Substitutions in a minibinder against a Citricoccus lytic transglycosylase domain-containing protein

Target sequence, possibly one domain of the full protein: MPNTFLHYTYPDHVVSDANRNKRQLLNSPLPSRSEAQALVRSTAVSMGVDPSLALAHAFTESHFDAAAVSPANAIGIMQVIPSSGEWASQMVGRELNLLDPQDNVVAGVAIIRHLQRTSSSLDIGIASYYQGAAGVKRNGMYPDTKDYVNKVKGYMGRF

Starting binder, 93 residues: MKEKKFRKRLLNELIEDVKEAKEEFEKLMKELEKRGDEEGIKKARKAWKEFLKNAIKLIKDLRDPDVDPFEFVLEKPYIVRRFYIFYNKFFER

Backbone model:
């Protein structure tokens, strides 16, 4: 299998994992973008998260593409990295398979829920999904983080 | 104990990422010098210093057993991604 990130430099062990995950997703039965959108909405409702916020995050992260994998090994609809998936698994009390679209969405929504519950504002919680809460506290929002926050907030109006 | 194993894995990954980023930074600097791109050199040094500063602070936090390593699970990939987004701009057309 060719390396799908051949023209983008990133740590080799991460890119290798990302390519493997992408190939697996491309060979899997996955929801359409509209089905992924519905999955995000219902999962957010069931987990007590504002569906507009969860949908805006998902749209910003993947445009609801369940087969999305970044060179940084951010996986699926919610663009969850494996270490973040491990964190989400502990928060929800079961192991989450990030390659399974339902588990991927649960992981992302769990992270959103935690960050919103522990942040001083909506904006800080959104920023923390992108930059990390400790990073936002330490450094404030970098310009790309501010752009991310503006995108998510803008998209919330569409959902 | 789950936190201890997770902390060690996250720390080891970060240290490896720093080593690889240094190699790529050195390659970038050679390429920029070859091109005579003095503004690119200044920007690359600034990006490297920012990355290294954040990585050193994160390493310190991850070595502190009283700090919850899950608080840094999103920061680590961000600082690495931020450096490589800058790096890859020099190899786009």
């Amino acid at each position: 299998m060719p390396n799908t990130f051949l023209h983008y430099t990133y740590p080799d062990h991460v890119v290798s994992d990302a390519n493997r995950n992408k190939r697996q997703l491309l060979n899997s039965p996955l929801p359409s973008r509209s089905e992924a959108q519905a999955l995000v909405r219902s999962t957010a409702v069931s987990m007590g998260v504002d569906p507009s916020l969860a949908l805006a995050h998902a749209f910003t992260e993947s445009h609801f593409d369940a087969a999305a994998v970044s060179p940084a090994n951010a996986i699926g609809i919610m663009q969850v990295i494996p270490s973040s998936g491990e964190w989400a698994s502990q928060m929800v009390g079961r192991e989450l398979n990030l390659l399974d679209p339902q588990d991927n969405v649960v992981a992302g929504v769990a992270i959103i829920r935690h960050l919103q519950r522990t942040s001083s504002s909506l904006d800080i919680g959104i920023a923390s999904y992108y930059q990390g809460a400790a990073g936002v506290k330490r450094n404030g929002m970098y310009p790309d983080t501010k752009d991310y926050v503006n995108k998510v907030k803008g998209y919330m109006g569409r959902f | 104990m789950k936190e201890k194993k997770f902390r060690k894995r996250l720390l080891n990954e970060l240290i490896e990422d720093v080593k690889e980023a240094k190699e790529e930074f050195e390659k970038l600097m050679k390429e920029l010098e070859k091109r005579g791109d003095e503004e690119g050199i200044k920007k690359a040094r600034k990006a490297w210093k920012e990355f290294l500063k954040n990585a050193i602070k994160l390493i310190k936090d991850l070595r502190d057993p009283d700090v919850d390593p899950f608080e840094f699970v999103l920061e680590k990939p961000y600082i690495v991604r931020r450096f490589y987004i800058f790096y890859n701009k020099f190899f786009e057309r």

The site on the target runs from a loop at Tyr8 to Pro11, across a helical stretch bearing Ser83, Glu86 and Trp87, to a patch around Tyr130, Arg138, Tyr142 and Asp144. The binder meets it with three helices, mostly the third. All structures and effects described here are computed predictions, unverified by experiment.

Each round is compared with the parent sequence, the best design up to that point. Substituted residues are the binder's, and the partners they contact are the target's.

Round 1. If the binder is given Glu20→Tyr/Val73→Gln/Leu74→Met/Tyr78→Phe, it is predicted to bind far worse. In helix 3, Met74 leaves Trp87 for Ile111 and Tyr129, while Gln73 brings a long polar side chain against Trp87. Phe78 stays among Tyr130, Gln131 and Tyr142 but lacks the hydroxyl that bonded to Asp144. In helix 1, Tyr20 gains Tyr10 and loses a hydrogen bond to the Asp12 backbone. The rearrangement around Trp87 may be costly, but no substitution is isolated. The starting design remains the parent.

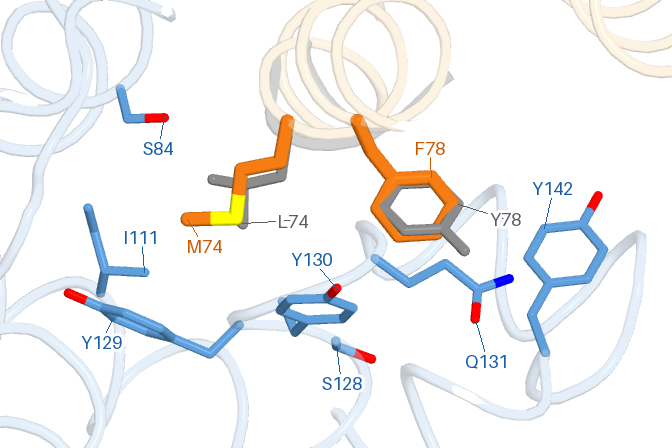
Leu74→Met and Tyr78→Phe with target Ile111, Tyr129, Tyr130 and Tyr142; in the close-ups, old side chains are gray, new ones orange and target residues blue. In every panel, a dashed line is a polar contact in that particular model; the discussion ignores those that don't recur across predictions.

Round 2. Introducing Arg9→Gln/Glu20→Tyr/Phe70→Leu/Arg82→Lys sharply lowers the predicted affinity. Salt bridges disappear at both ends of the site: neutral Gln9 only grazes Glu86, and the shorter Lys82 no longer pairs with Asp144. Leu70 keeps Trp87 and reaches Met91 and His114, but binder Val73 and Leu74 come off Trp87. Tyr20 hydrogen-bonds to Asp12 and the Tyr10 backbone, evidently too little compensation. The parent stands.

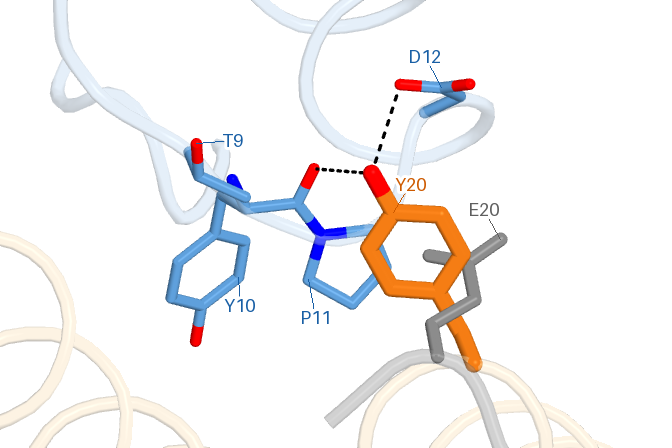
Glu20→Tyr beside target Thr9, Tyr10, Pro11 and Asp12.

Round 3. Asp17→Ser/Asp61→Glu/Phe70→Ile/Glu71→Asp is expected to make the binder a much weaker partner. Ser17 gives up the contact with Pro11 and the hydrogen bond to His13. Ile70 still touches Trp87 but loses Gln90, perhaps because a branched side chain covers less surface than a ring. Glu61, in helix 2, preserves the salt bridge to Arg138, and Asp71 gains a backbone-to-backbone hydrogen bond with Ala134. The set is dropped.

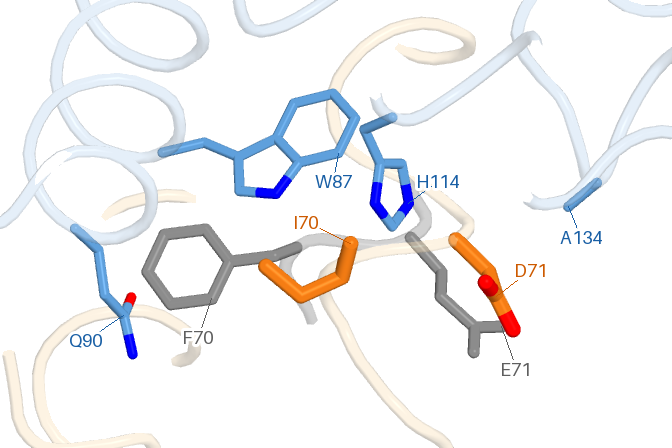
Phe70→Ile and Glu71→Asp with target Trp87, Gln90, His114 and Ala134.

Round 4. With Arg9→Asn/Glu13→Gln/Glu20→Ser/Tyr78→Gln, the modelled hold on the target loosens greatly. Tyr78 lay against Tyr130, Gln131, Tyr142 and Asp144, and Gln78 retains only Gln131, which suggests that this spot needs a broad ring. Asn9 forfeits the salt bridge to Glu86, Gln13 loses a faint contact with His13, and Ser20 keeps only Pro11. None is carried forward.

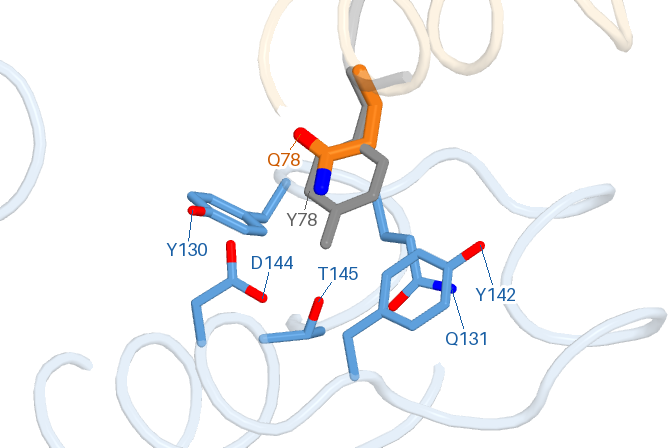
Tyr78→Gln among target Tyr130, Gln131, Tyr142, Asp144 and Thr145.

Round 5. Under Arg9→Trp/Phe70→Tyr/Leu74→Glu/Tyr84→Asn, the computed affinity moves far downward. The binder cannot be placed reliably, so only the old contacts offer clues. Glu74 puts a charge where leucine lay against Trp87, Asn84 removes the ring resting on Thr9, Tyr10 and Pro11, and Trp9 cannot form a salt bridge with Glu86. Tyr70, which keeps its ring, is the mildest change. The parent is retained.

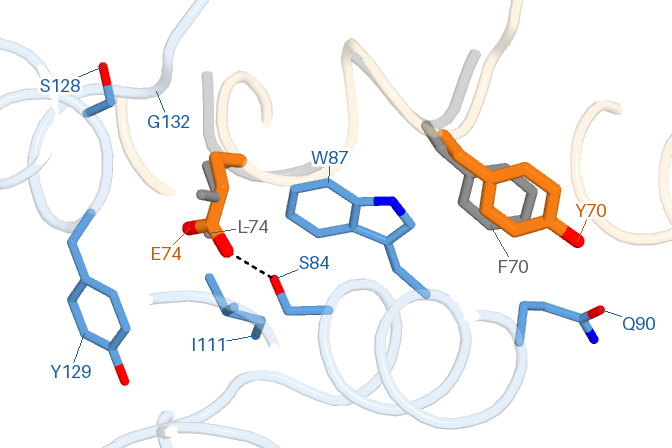
Leu74→Glu and Phe70→Tyr with target Trp87, Gln90, Ile111 and Tyr129.

Round 6. Versus the parent sequence, Glu24→Ser/Glu50→Asp/Glu75→Lys/Ile85→Gln is predicted to bind far worse. Glu75 touched Gly135 and formed a salt bridge with Arg138; Lys75 instead sets a positive charge near that arginine, a plausible source of repulsion. Ser24 loses Thr9, Asp50 loses a light touch on Tyr142, and Gln85 merely brushes Tyr130 and Asp144. Binder Asn54 also loses its hydrogen bonds to Asn139 and Tyr142. The parent is unchanged.

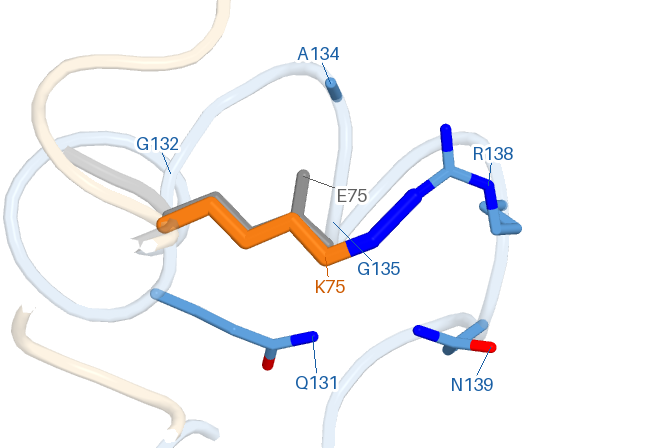
Glu75→Lys near target Ala134, Gly135, Arg138 and Asn139.

Round 7. Given Arg9→His/Phe70→Asn/Val73→Gln/Asn88→Phe, the binder is expected to bind much more weakly. No dependable arrangement of the complex emerges. Asn70 and Gln73 replace nonpolar neighbors of Trp87 with amides, His9 is a short and mostly neutral partner for Glu86, and Phe88 has no side-chain group to hydrogen-bond with the Thr9 backbone. Any of these could contribute, and all are discarded.

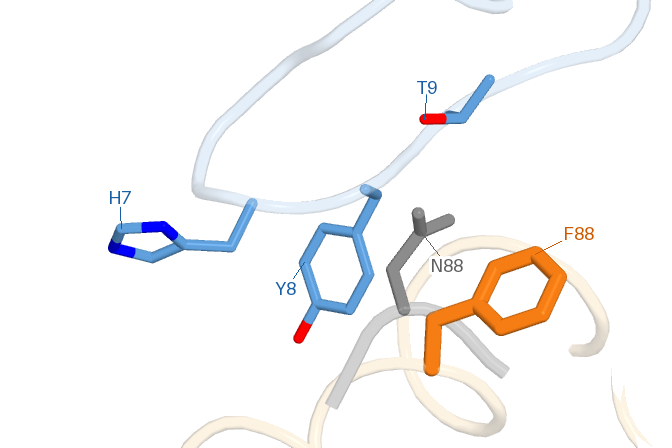
Asn88→Phe beside target His7, Tyr8 and Thr9.

Round 8. Introducing Glu16→Arg/Phe70→Tyr/Val73→Thr/Glu75→Asp raises the predicted affinity. Glu16 made no lasting contact, whereas Arg16 lies against His13 and hydrogen-bonds to it. Thr73, shaped like valine but carrying a hydroxyl, gives up Trp87 and hydrogen-bonds to Ser84. Asp75 trades the Arg138 salt bridge for contact with Gly132 and hydrogen bonds to the backbone of Ala134 and Gly135; a short carboxylate is well suited to exposed backbone amides near the start of a helix. Tyr70 keeps Trp87 and Gln90, so it need not have caused the loss in round 5. The new hydrogen bonds probably help, though the credit cannot be divided. This design becomes the parent.

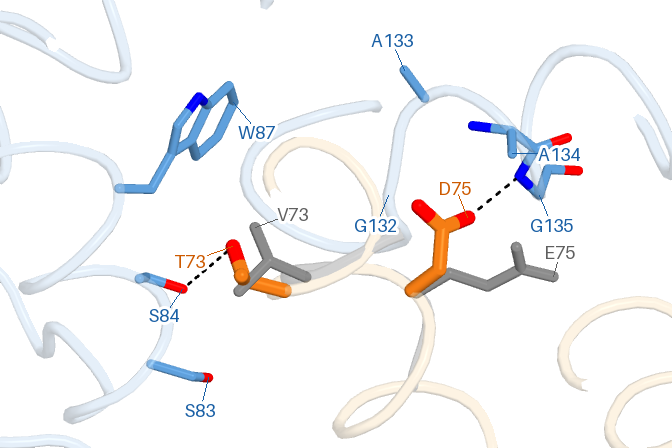
Glu75→Asp and Val73→Thr with target Ser83, Ser84, Trp87, Gly132, Ala134 and Gly135.

Round 9. Glu20→Asn/Lys57→Glu/Arg82→Trp/Asn88→His makes the binder far worse in the predictions. Glu57 might seem a natural partner for Arg138, where lysine placed like charges together, but the complex is too uncertain to show any pairing. Trp82 swaps a positive side chain on Tyr142 for a bulky ring, His88 replaces the amide at Thr9, and Asn20 shortens the residue on Pro11. The cause is unresolved, and the round 8 design stays.

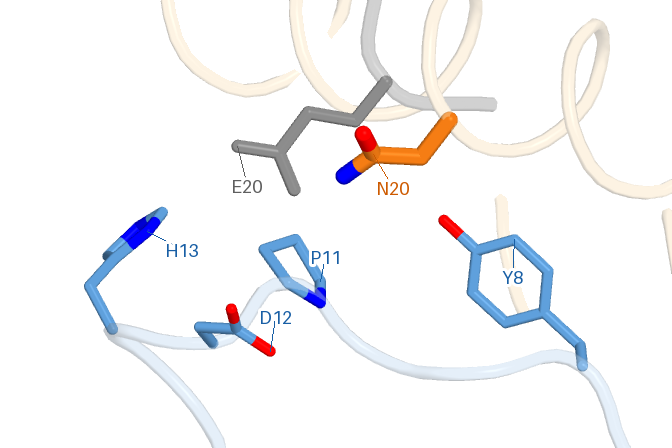
Glu20→Asn near target Tyr8, Pro11, Asp12 and His13.

Round 10. With Asp75→Thr/Arg81→Trp/Tyr84→Trp/Asn88→Leu, the predicted hold loosens greatly. Thr75 keeps the backbone hydrogen bond to Gly135 but not to Ala134. Trp81 exchanges a bond to the Tyr130 backbone for contact with Tyr10, Pro71 and Ala72. Trp84 leaves Thr9, Tyr10 and Pro11 for Val14, and Leu88 loses the bond to Thr9. Neighboring tryptophans may be too bulky to let helix 3 settle on this loop. The set is not kept.

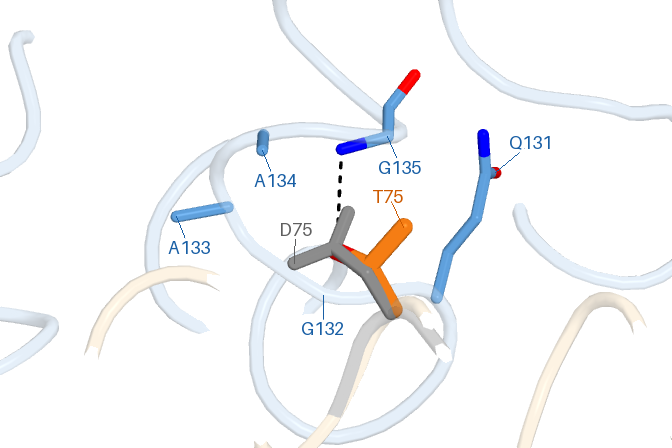
Asp75→Thr beside target Gln131, Gly132, Ala133, Ala134 and Gly135.

Round 11. Under Arg16→Glu/Glu20→Ile/Tyr78→Ile/Ile85→Tyr, the modelled affinity falls steeply. The binder shifts on the target, and Ile78 keeps none of the tyrosine's contacts, hinting that nonpolar character alone cannot stand in for the ring. Glu16 gives up His13, Tyr85 finds no stable partner, and Ile20 stays on Pro11. The parent again stands.

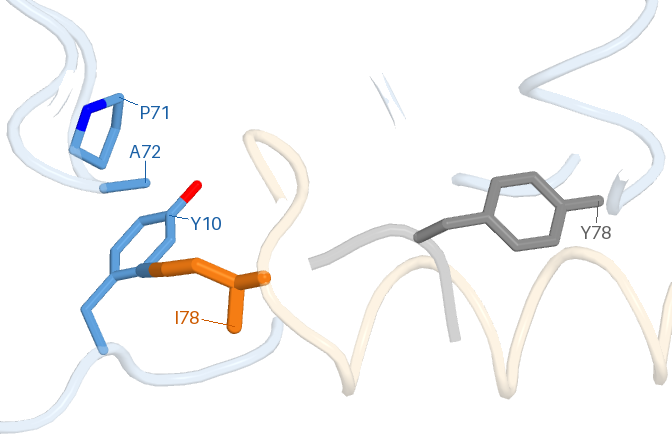
Tyr78→Ile, with the old binder overlaid on the new pose and target Tyr10, Pro71 and Ala72 drawn.

Round 12. Versus the parent sequence, Glu24→Asp/Glu71→Met/Leu74→Val/Asp75→Tyr is expected to bind worse. Val74 touches Gly132 instead of Trp87 and Tyr129, probably lacking the reach of leucine. Tyr75 hydrogen-bonds to Asn139 but surrenders the backbone bonds to Ala134 and Gly135. Met71 loses the hydrogen bond to His114, and Asp24 loses Thr9. Binder Thr73 also loses its side-chain bond to Ser84. These substitutions are set aside.

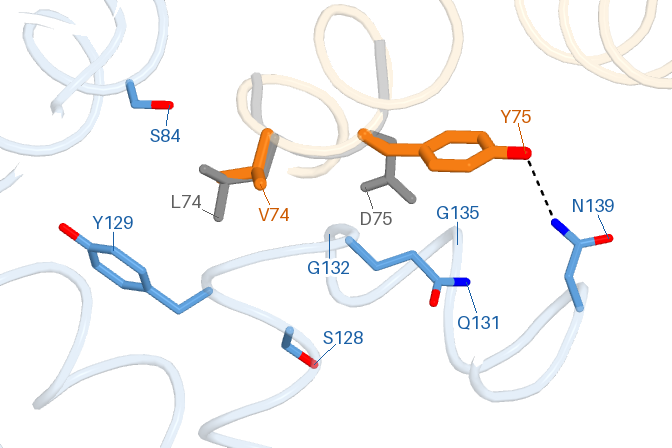
Leu74→Val and Asp75→Tyr with target Tyr129, Gly132, Gly135 and Asn139.

Round 13. If the binder is given Lys43→Glu/Pro77→His/Arg81→Val/Tyr87→Val, it is predicted to bind better. His77 keeps Ile81 and extends to Ala72. Val81 gives up the hydrogen bond to the Tyr130 backbone and rests on Tyr10, a compact nonpolar side chain against a ring. Val87 loses Thr9, and position 43, in helix 2, has no stable contact before or after. Binder Glu20 takes over from Asp17 in bonding to His13. A closer fit at 77 and 81 is a reasonable guess, but the contacts only partly explain the gain. This design is the new parent.

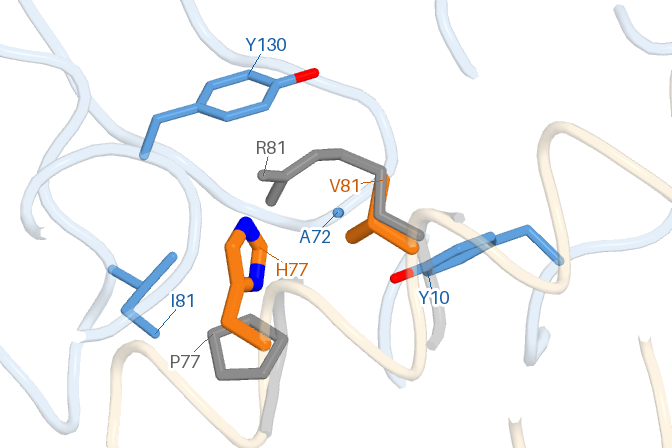
Arg81→Val and Pro77→His with target Tyr10, Ala72, Ile81 and Tyr130.

Round 14. Introducing Tyr70→Met/Asp75→Trp/His77→Phe/Val80→Phe lowers the computed affinity. Trp75 spreads over Gln131, Ala134, Gly135 and Tyr142 without the backbone hydrogen bonds of aspartate, so added surface may be a poor trade here. Met70 keeps Trp87 but turns from Glu86 and Gln90 toward Ser84, Ile111 and His114. Phe77 matches the histidine's contacts, Phe80 finds no lasting partner, and binder Arg16 comes off His13. The round 13 design stays.

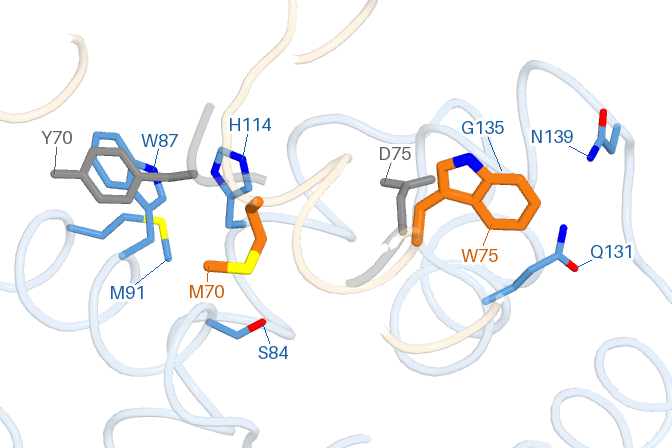
Asp75→Trp and Tyr70→Met with target Trp87, Met91, His114, Gln131, Gly135 and Asn139.

Round 15. Glu20→Leu/Lys57→Gln/Tyr78→Phe/Phe91→Gln leaves predicted binding about the same. Phe78 holds Tyr130, Gln131 and Tyr142 without the bond to Asp144, which binder Arg82 now engages in a salt bridge. Leu20 keeps Pro11 but loses His13, Gln57 stays on Arg138 without the like charge, and Gln91 gains a hydrogen bond to Thr9. Gains and losses may cancel, and the ring at 78 seems to matter more than its hydroxyl. The parent is kept.

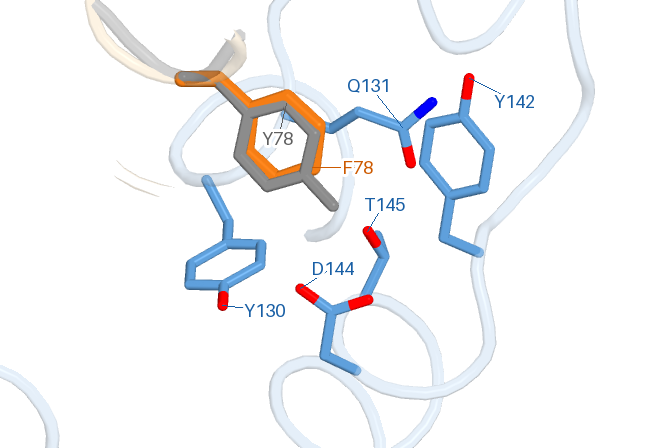
Tyr78→Phe among target Tyr130, Gln131, Tyr142, Asp144 and Thr145.

The best design overall is that of round 13, which carries Glu16→Arg/Lys43→Glu/Phe70→Tyr/Val73→Thr/Glu75→Asp/Pro77→His/Arg81→Val/Tyr87→Val. It is predicted to bind better than the starting design, with a confidently modelled interface.

Final binder: MKEKKFRKRLLNELIRDVKEAKEEFEKLMKELEKRGDEEGIKEARKAWKEFLKNAIKLIKDLRDPDVDPYEFTLDKHYIVVRFYIFVNKFFER

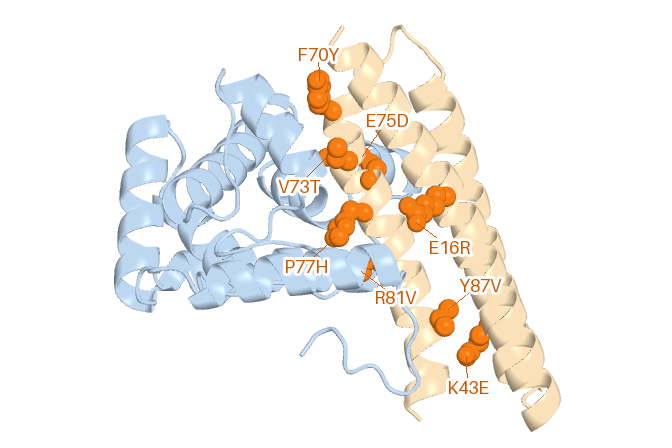
The final complex, with the target pale blue, the binder pale orange and side chains that differ from the start shown as orange spheres.

The predictions favor a binder whose third helix carries the interface, although no position was tested alone. They favor aromatic rings at binder position 78, against target Tyr130, Gln131 and Tyr142, and at 70, against Trp87 and Gln90, with leucine at 74 reaching Trp87 and Tyr129. Short polar side chains suit the positions between: threonine at 73 for Ser84, and aspartate at 75 for the backbone of Ala134 and Gly135. Histidine at 77 fits against Ala72 and Ile81, while Val81, Tyr84 and Asn88 of the binder line the target's Tyr8 to Pro11 loop, and its Arg82 rests on Tyr142. In the other helices, the favored design has Arg9 paired with target Glu86, Arg16 on His13, Asn54 bonded to Asn139 and Tyr142, and Asp61 paired with Arg138.

The predictions argue against removing the ring at 70 or 78, losing the arginine at 9 or 82, putting a positive charge or a large ring at 75, placing glutamine at 73 or a charge at 74, and crowding 81 and 84 with tryptophan.